# Fitting a minibinder to a JAB domain, one side chain at a time

A surface that mixes greasy and charged groups poses an awkward problem: a binder has to cover the first without cutting the second off from water or a suitable partner. This site on a JAB domain-containing protein from Eubacterium is such a surface, with methionine, valine and aromatic rings lying close to glutamate, lysine and glutamine.

Target sequence: MAVFISLHYSLRQKMMSERNFKITNLSSFDARKAYGANLLRAQKTEAVAVINLDKNMDIISTSVISHGGANFSQVSPSELIKAVMYEQPKYIIIMHNHPDGDSNPSLQDFNFTVNAKEIFNSVGFKLIDHVIIGSDSEYSMSESANKYFTD

The starting design was a 72-residue minibinder with three helices.

Starting sequence: MTLEEFMEMTGRTAEQYLQMWRDRIAELKKQEAALENDPENSPKTQRQLAYVRIALDELYEQVAEIKAYIAQ

Co-folded model of the target and the binder:
Amino acid sequence: MAVFISLHYSLRQKMMSERNFKITNLSSFDARKAYGANLLRAQKTEAVAVINLDKNMDIISTSVISHGGANFSQVSPSELIKAVMYEQPKYIIIMHNHPDGDSNPSLQDFNFTVNAKEIFNSVGFKLIDHVIIGSDSEYSMSESANKYFTD
Amino acid sequence: MTLEEFMEMTGRTAEQYLQMWRDRIAELKKQEAALENDPENSPKTQRQLAYVRIALDELYEQVAEIKAYIAQ
């Protein structure tokens, strides 16, 4: 019963995001930025997307976590783990938005990335990027701050 | 969404999910044992163990549900 609700939420978000996108592979940084912009730029509050990818960097699924508040740091380890445990991804990308700001990462954004990396690594998955979507700009940490994603 | 709707959307059978989740459980159980036997028992080890256990709990629930579906 709780399982169906959790899976329904994740799949409903997956269906909604994929219905409007032509981007299916996230190998390039430009593709990641475009996918994130299509998914998150219009959102009025901060939301976190967790994208599950296969070995070819093809999108398996996307989960959007939203609390209705302005602070994505409220995303729990359980929410992150649930977003990835059912699809068995090879790689994970996280994305979030700054609804009224630029895409430059804050210290909090870097700390979230470090924490998410520890969580995903602990359960056997590899976080390969964190993409930030501003009102008119995009930032890929793997492109511009790669030291957070090297092993 | 029902389990049947989920399977239709993803194109996987109940048996495929069961096998996928059992394989993941086996991997996580090995990791759990390694973390439990870590003599340092650091705060980092304790966090990693907690995350592994959250993942195992989720998978146990999914396995139980899909086994019930297969058995009907």

Each trial made one edit to the best design so far and was compared with it. All structures and binding outcomes here were computed, and none has been measured.

## 1. R24E

R24E was predicted to make the binder hold the target far more loosely. In binder helix 2, R24 had lain against the target's M85, Q88 and F125 and hydrogen-bonded to Q88. The glutamate variant could not be placed reliably, so its contacts are unknown. A shorter, negative side chain probably suited this partly greasy spot poorly. The starting design stayed.

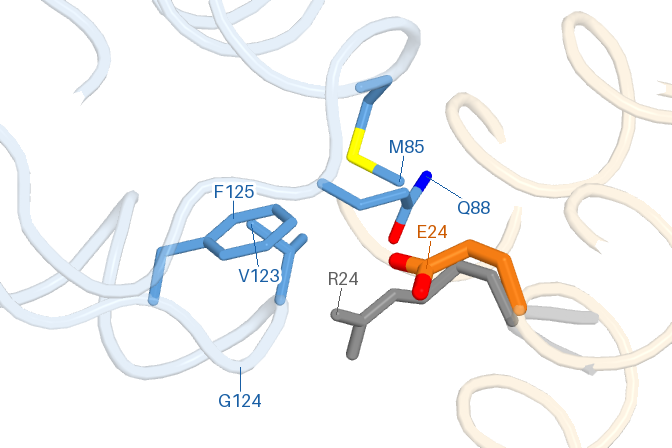
R24E laid onto the earlier design's pose, with the old side chain in gray, the new one in orange and target residues M85, Q88, V123 and F125 in blue. In every panel, a dashed line is a polar contact in that particular model; only those that persist from model to model count as bonds in the text.

## 2. W21A

With W21A, the binder was predicted to grip the target better. The helix 2 tryptophan had only grazed the target's M85, Y86 and Q88, and alanine just brushed Q88.

The larger change was a shift in pose. The binder's M1, L3 and F6 lost their respective contacts with target L11, F4 and L7. Instead, F6 settled against target Y86 and E87, and binder M9 met target S61. Removing a bulky ring that contributed little may have let the binder seat differently. W21A was carried forward.

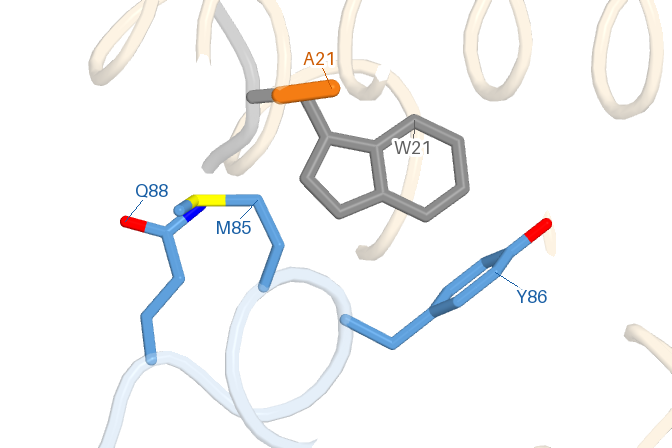
W21A beside target residues M85, Y86 and Q88.

## 3. E65F

On this prediction, E65F made binding far weaker. In binder helix 3, E65 had hydrogen-bonded to the target's Y86, and with phenylalanine no dependable pose emerged. Phenylalanine cannot make that bond, but this need not have been the cause: the rigid ring may simply have been hard to accommodate. The edit was dropped.

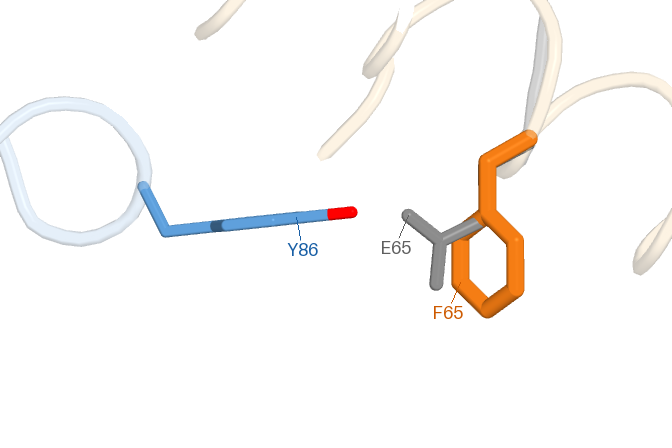
E65F laid onto the earlier design's pose, beside target Y86.

## 4. A55M

The A55M variant, built from the best design so far, was much the weaker binder in the model. In helix 3, alanine had touched the target's V123, while methionine reached I81, M85 and F125 as well. Binder E58 also gained a hydrogen bond to target S78.

However, binder L59 lost contact with target M85, and a backbone hydrogen bond between binder M20 and target Q88 disappeared. The longer side chain plausibly acted as a wedge, touching more of the target while spoiling the fit around it. Alanine stayed.

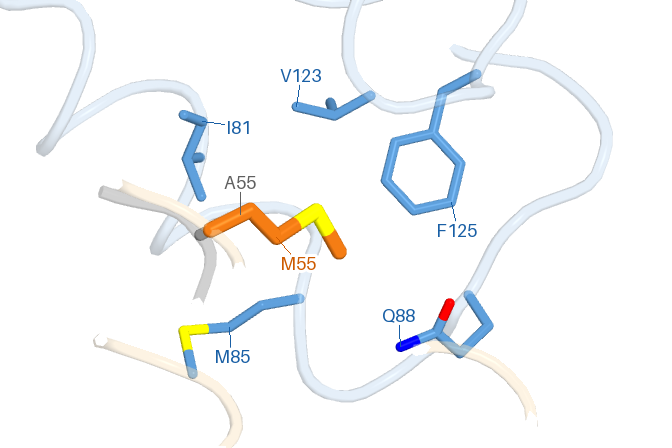
A55M among target residues I81, M85, V123 and F125.

## 5. R24K

As for R24K, the computed result was tighter binding. Arginine had rested on the target's Q88 and F125 and hydrogen-bonded to Q88. Lysine gave up that bond but kept the packing, added target M85 and hydrogen-bonded to the backbone of target V123.

A flexible carbon chain tipped with a hydrogen-bond donor seems well matched to greasy side chains beside a backbone carbonyl. Arginine offers similar chemistry, so the advantage may have depended on the surrounding fit. R24K joined W21A.

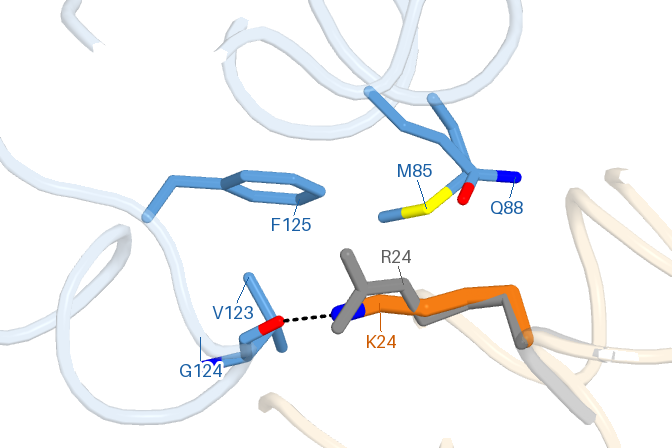
R24K with target residues M85, Q88, V123 and F125.

## 6. F6R

With F6R, the modelled grip improved. In binder helix 1, phenylalanine had leaned on the target's Y86 and E87. Arginine still lay against Y86 and formed a salt bridge with E87. The likely benefit was that one side chain served both neighbors, offering a packing surface to the ring and a positive charge to the acid. F6R was kept alongside W21A and R24K.

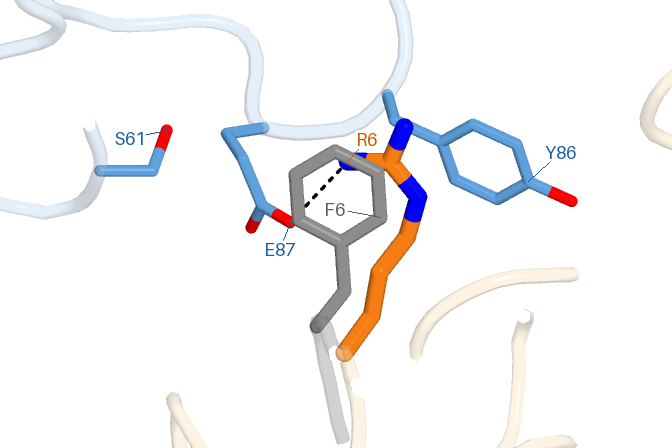
F6R near target residues S61, Y86 and E87.

## 7. Q62M

By this prediction, Q62M left binding about the same. The helix 3 glutamine had touched the target's Y86, and methionine reached both Y86 and M85. Extra nonpolar contact brought no evident benefit here, and Q62 stayed.

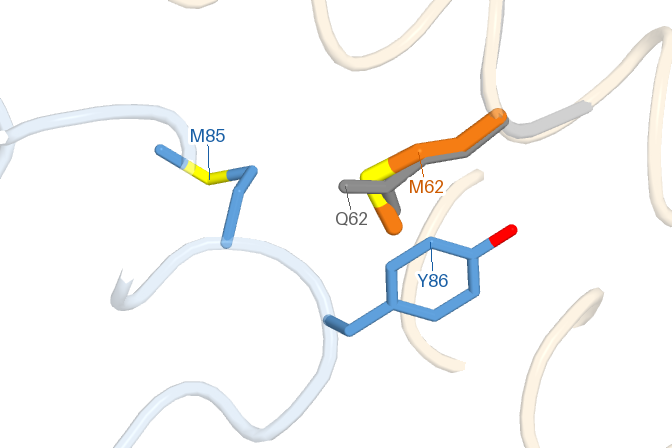
Q62M by target M85 and Y86, with the old binder laid onto the new pose.

## 8. Q62K

The Q62K variant was predicted to be neither stronger nor weaker than the best design so far. Lysine also added the target's M85 to the existing Y86 contact. Meanwhile, target M85 gained binder A55 as a neighbor and lost K24 and E58, which suggests that packing was merely redistributed. The edit was not kept.

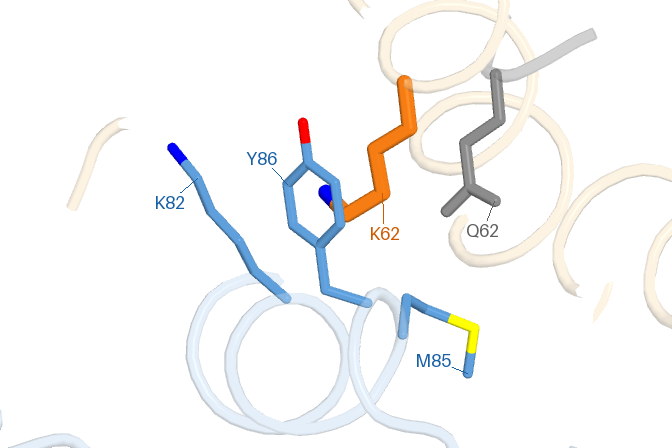
Q62K with target residues K82, M85 and Y86.

## 9. Q48N

For Q48N, predicted binding roughly matched the best design so far. Both glutamine and the shorter asparagine, early in binder helix 3, rested against the target's S122. That contact apparently did not need the extra carbon. Q48 remained.

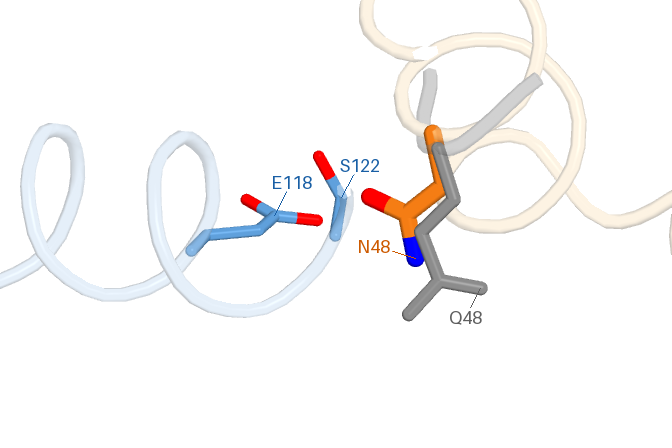
Q48N near target residues E118 and S122.

## 10. E65M

With E65M, the expected grip was about the same. The hydrogen bond from binder E65 to target Y86 gave way to a glancing contact, so that bond appeared dispensable. This points to phenylalanine's bulk or rigidity as the likelier trouble in trial 3, since flexible methionine was tolerated. E65 stayed.

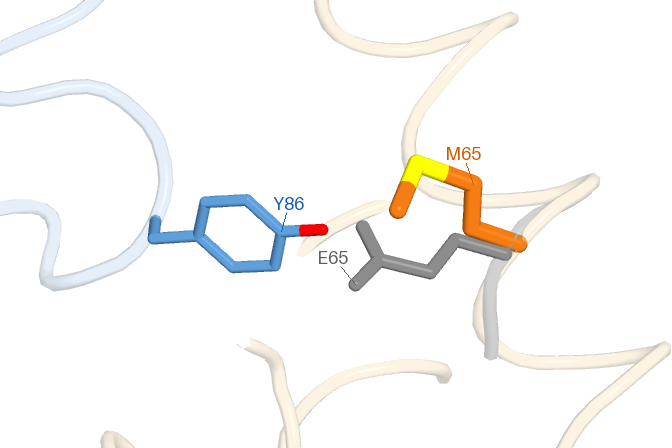
E65M beside target Y86.

## 11. I66R

In the model, I66R made binding little different. Isoleucine and arginine, late in binder helix 3, each lay against the target's Y86. Arginine's carbon chain could presumably stand in for the greasy isoleucine, but its charge found no salt bridge. I66 was retained.

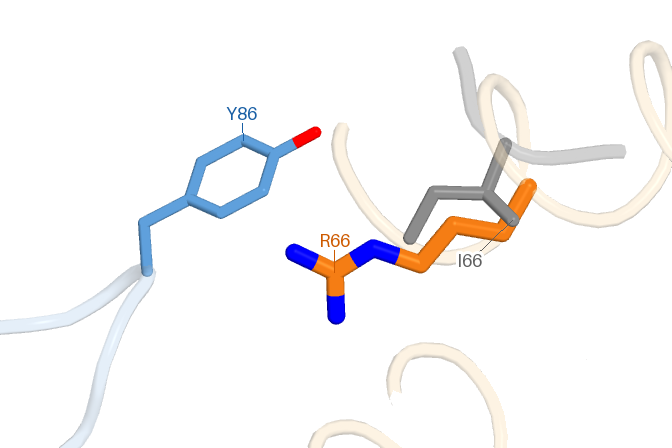
I66R beside target Y86.

## 12. T10N

The T10N variant came out level with the best design so far in computed binding. The helix 1 threonine had only skimmed the target's I60 and E87. Asparagine hydrogen-bonded to E87, but binder M9 lost its contact with target S61. The gain and loss may have cancelled, and T10 stayed.

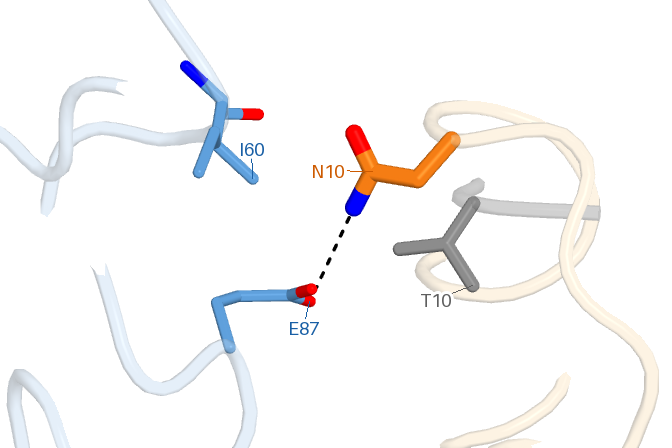
T10N near target residues I60 and E87.

## 13. Q62V

As for Q62V, the binder was predicted to hold on much as before. Valine kept glutamine's contact with target Y86. Target M85 again exchanged binder K24 and E58 for A55, and E58 gained a hydrogen bond to target S78. Position 62 seemed to accept quite different side chains, all of which reached Y86. The edit was set aside.

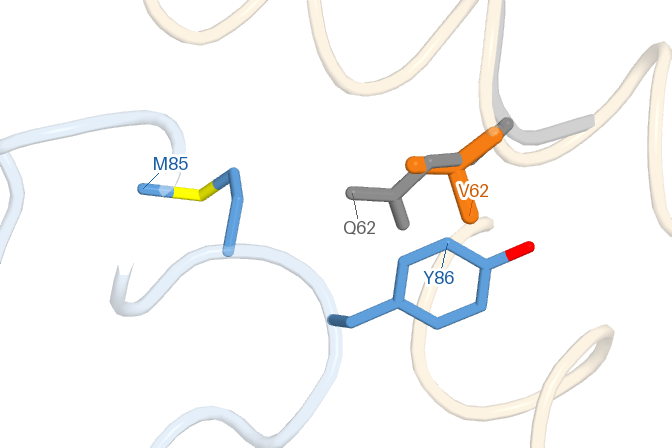
Q62V with target residues M85 and Y86.

## 14. K24R

With K24R, the modelled grip hardly changed. Arginine recovered its hydrogen bond to the target's Q88 and stayed against Q88 and F125, but lacked lysine's contacts with target M85 and the V123 backbone. Binder E58 also stopped packing against target K82.

This reversed trial 5 without a matching loss. The binder now carried F6R, which may have mattered, though the contacts do not explain the difference. K24 stayed, but either positive residue appeared workable.

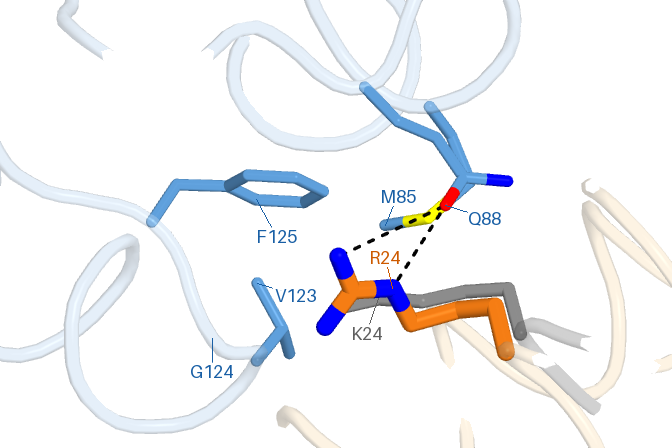
K24R with target residues M85, Q88, V123 and F125.

## 15. E58W

On this prediction, E58W made no real difference to binding. The helix 3 glutamate had lain against the target's K82 and M85. Tryptophan kept K82 and hydrogen-bonded to both the backbone and side chain of target S78. Binder A55 picked up target M85, while binder K24 lost it and binder I66 lost target Y86. Those losses may have offset the new bonds. E58 remained.

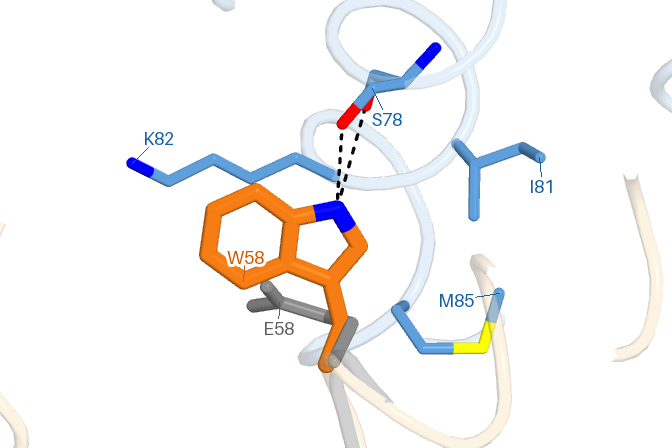
E58W among target residues S78, I81, K82 and M85.

## 16. L59F

The L59F variant was expected to bind about as well as the best design so far. In helix 3, phenylalanine preserved leucine's contact with target M85 and added Q88. Binder A55 and E58 reached target I81, and E58 hydrogen-bonded to target S78. In exchange, binder K24 and E58 left M85, and binder I66 left target Y86. The interface seemed able to rearrange around a larger nonpolar group without profiting from it. L59 stayed.

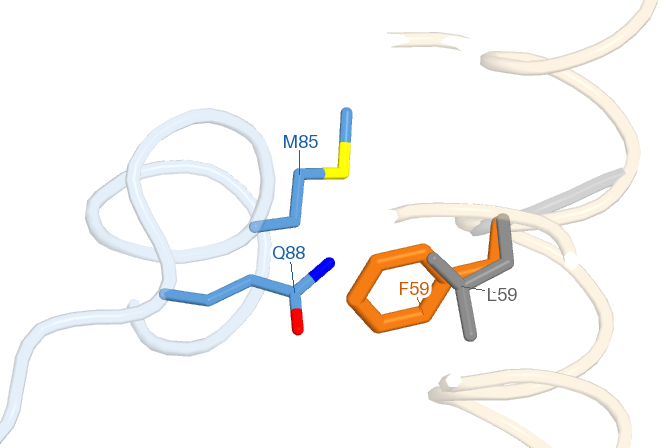
L59F by target M85 and Q88, with the old binder laid onto the new pose.

## 17. L59D

For L59D, the prediction was far looser binding. Where leucine had packed against the target's M85, aspartate scarcely reached it, and binder M9 lost target S61. Aspartate is short and costly to strip of water, so it probably made a poor neighbor for methionine. Together with L59F, this suggests that nonpolar character mattered more here than exact shape. The edit was dropped.

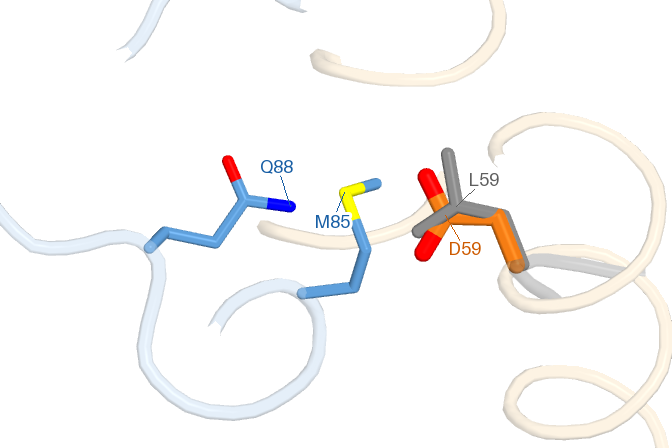
L59D by target M85 and Q88, with the old binder laid onto the new pose.

## 18. L3F

With L3F, the predicted grip stayed about the same. The helix 1 leucine had only brushed the target's Y86, whereas phenylalanine rested against it, and binder R6 gained packing against target E87. Y86 already had several binder neighbors, so another may have added little. L3 was retained.

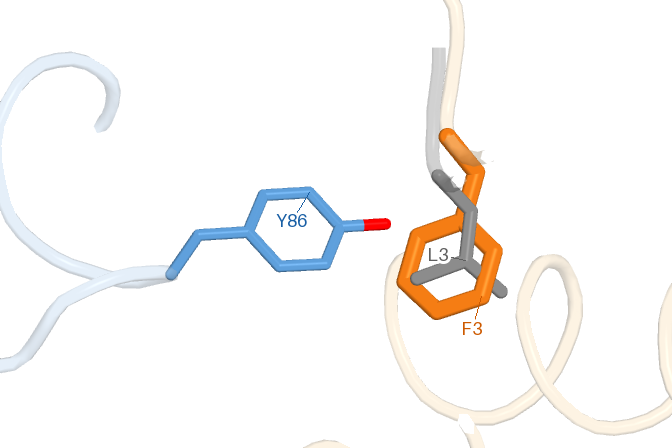
L3F beside target Y86.

## What this target wants from a binder

The best design overall carried F6R, W21A and R24K. It was predicted to bind far better than the start, and its interface was modelled with confidence.

Final sequence: MTLEERMEMTGRTAEQYLQMARDKIAELKKQEAALENDPENSPKTQRQLAYVRIALDELYEQVAEIKAYIAQ

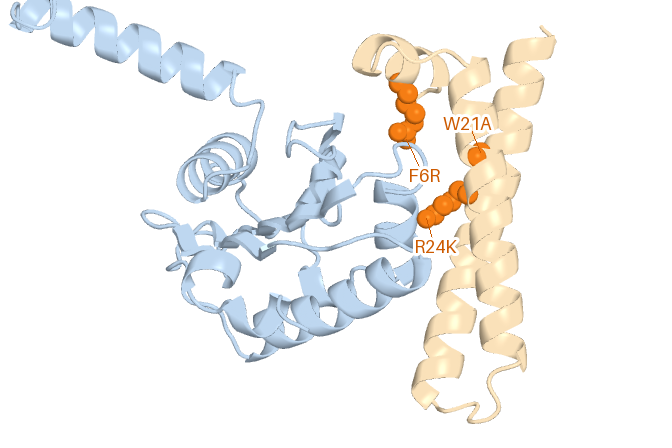
The whole final complex, with the target in pale blue, the binder in pale orange and the side chains changed by F6R, W21A and R24K as orange spheres.

The predictions favored a binder that gathers around the target's loop from M85 to Q88 and covers nearby V123 and F125. On the greasy side, they favored a nonpolar leucine or phenylalanine at binder position 59 against target M85, and a long, positive lysine or arginine at 24. At binder position 6, they preferred arginine, which lay on target Y86 and paired with E87. Small size also counted, with alanine preferred over tryptophan at 21 and over methionine at 55.

Other modelled contacts were never tested by an edit. Binder R12 and R47 formed salt bridges with target E87 and E118, respectively. Binder Y17 and M20 lined the target loop, while binder L28, Y51 and I54 covered the target's helices.

Binder positions 3, 10, 48, 58, 62 and 66 tolerated the replacements tried, and added contacts there did not improve predicted binding. The predictions argued most strongly against a negative charge at 24 or 59, a long side chain at 55 and a phenylalanine ring at 65.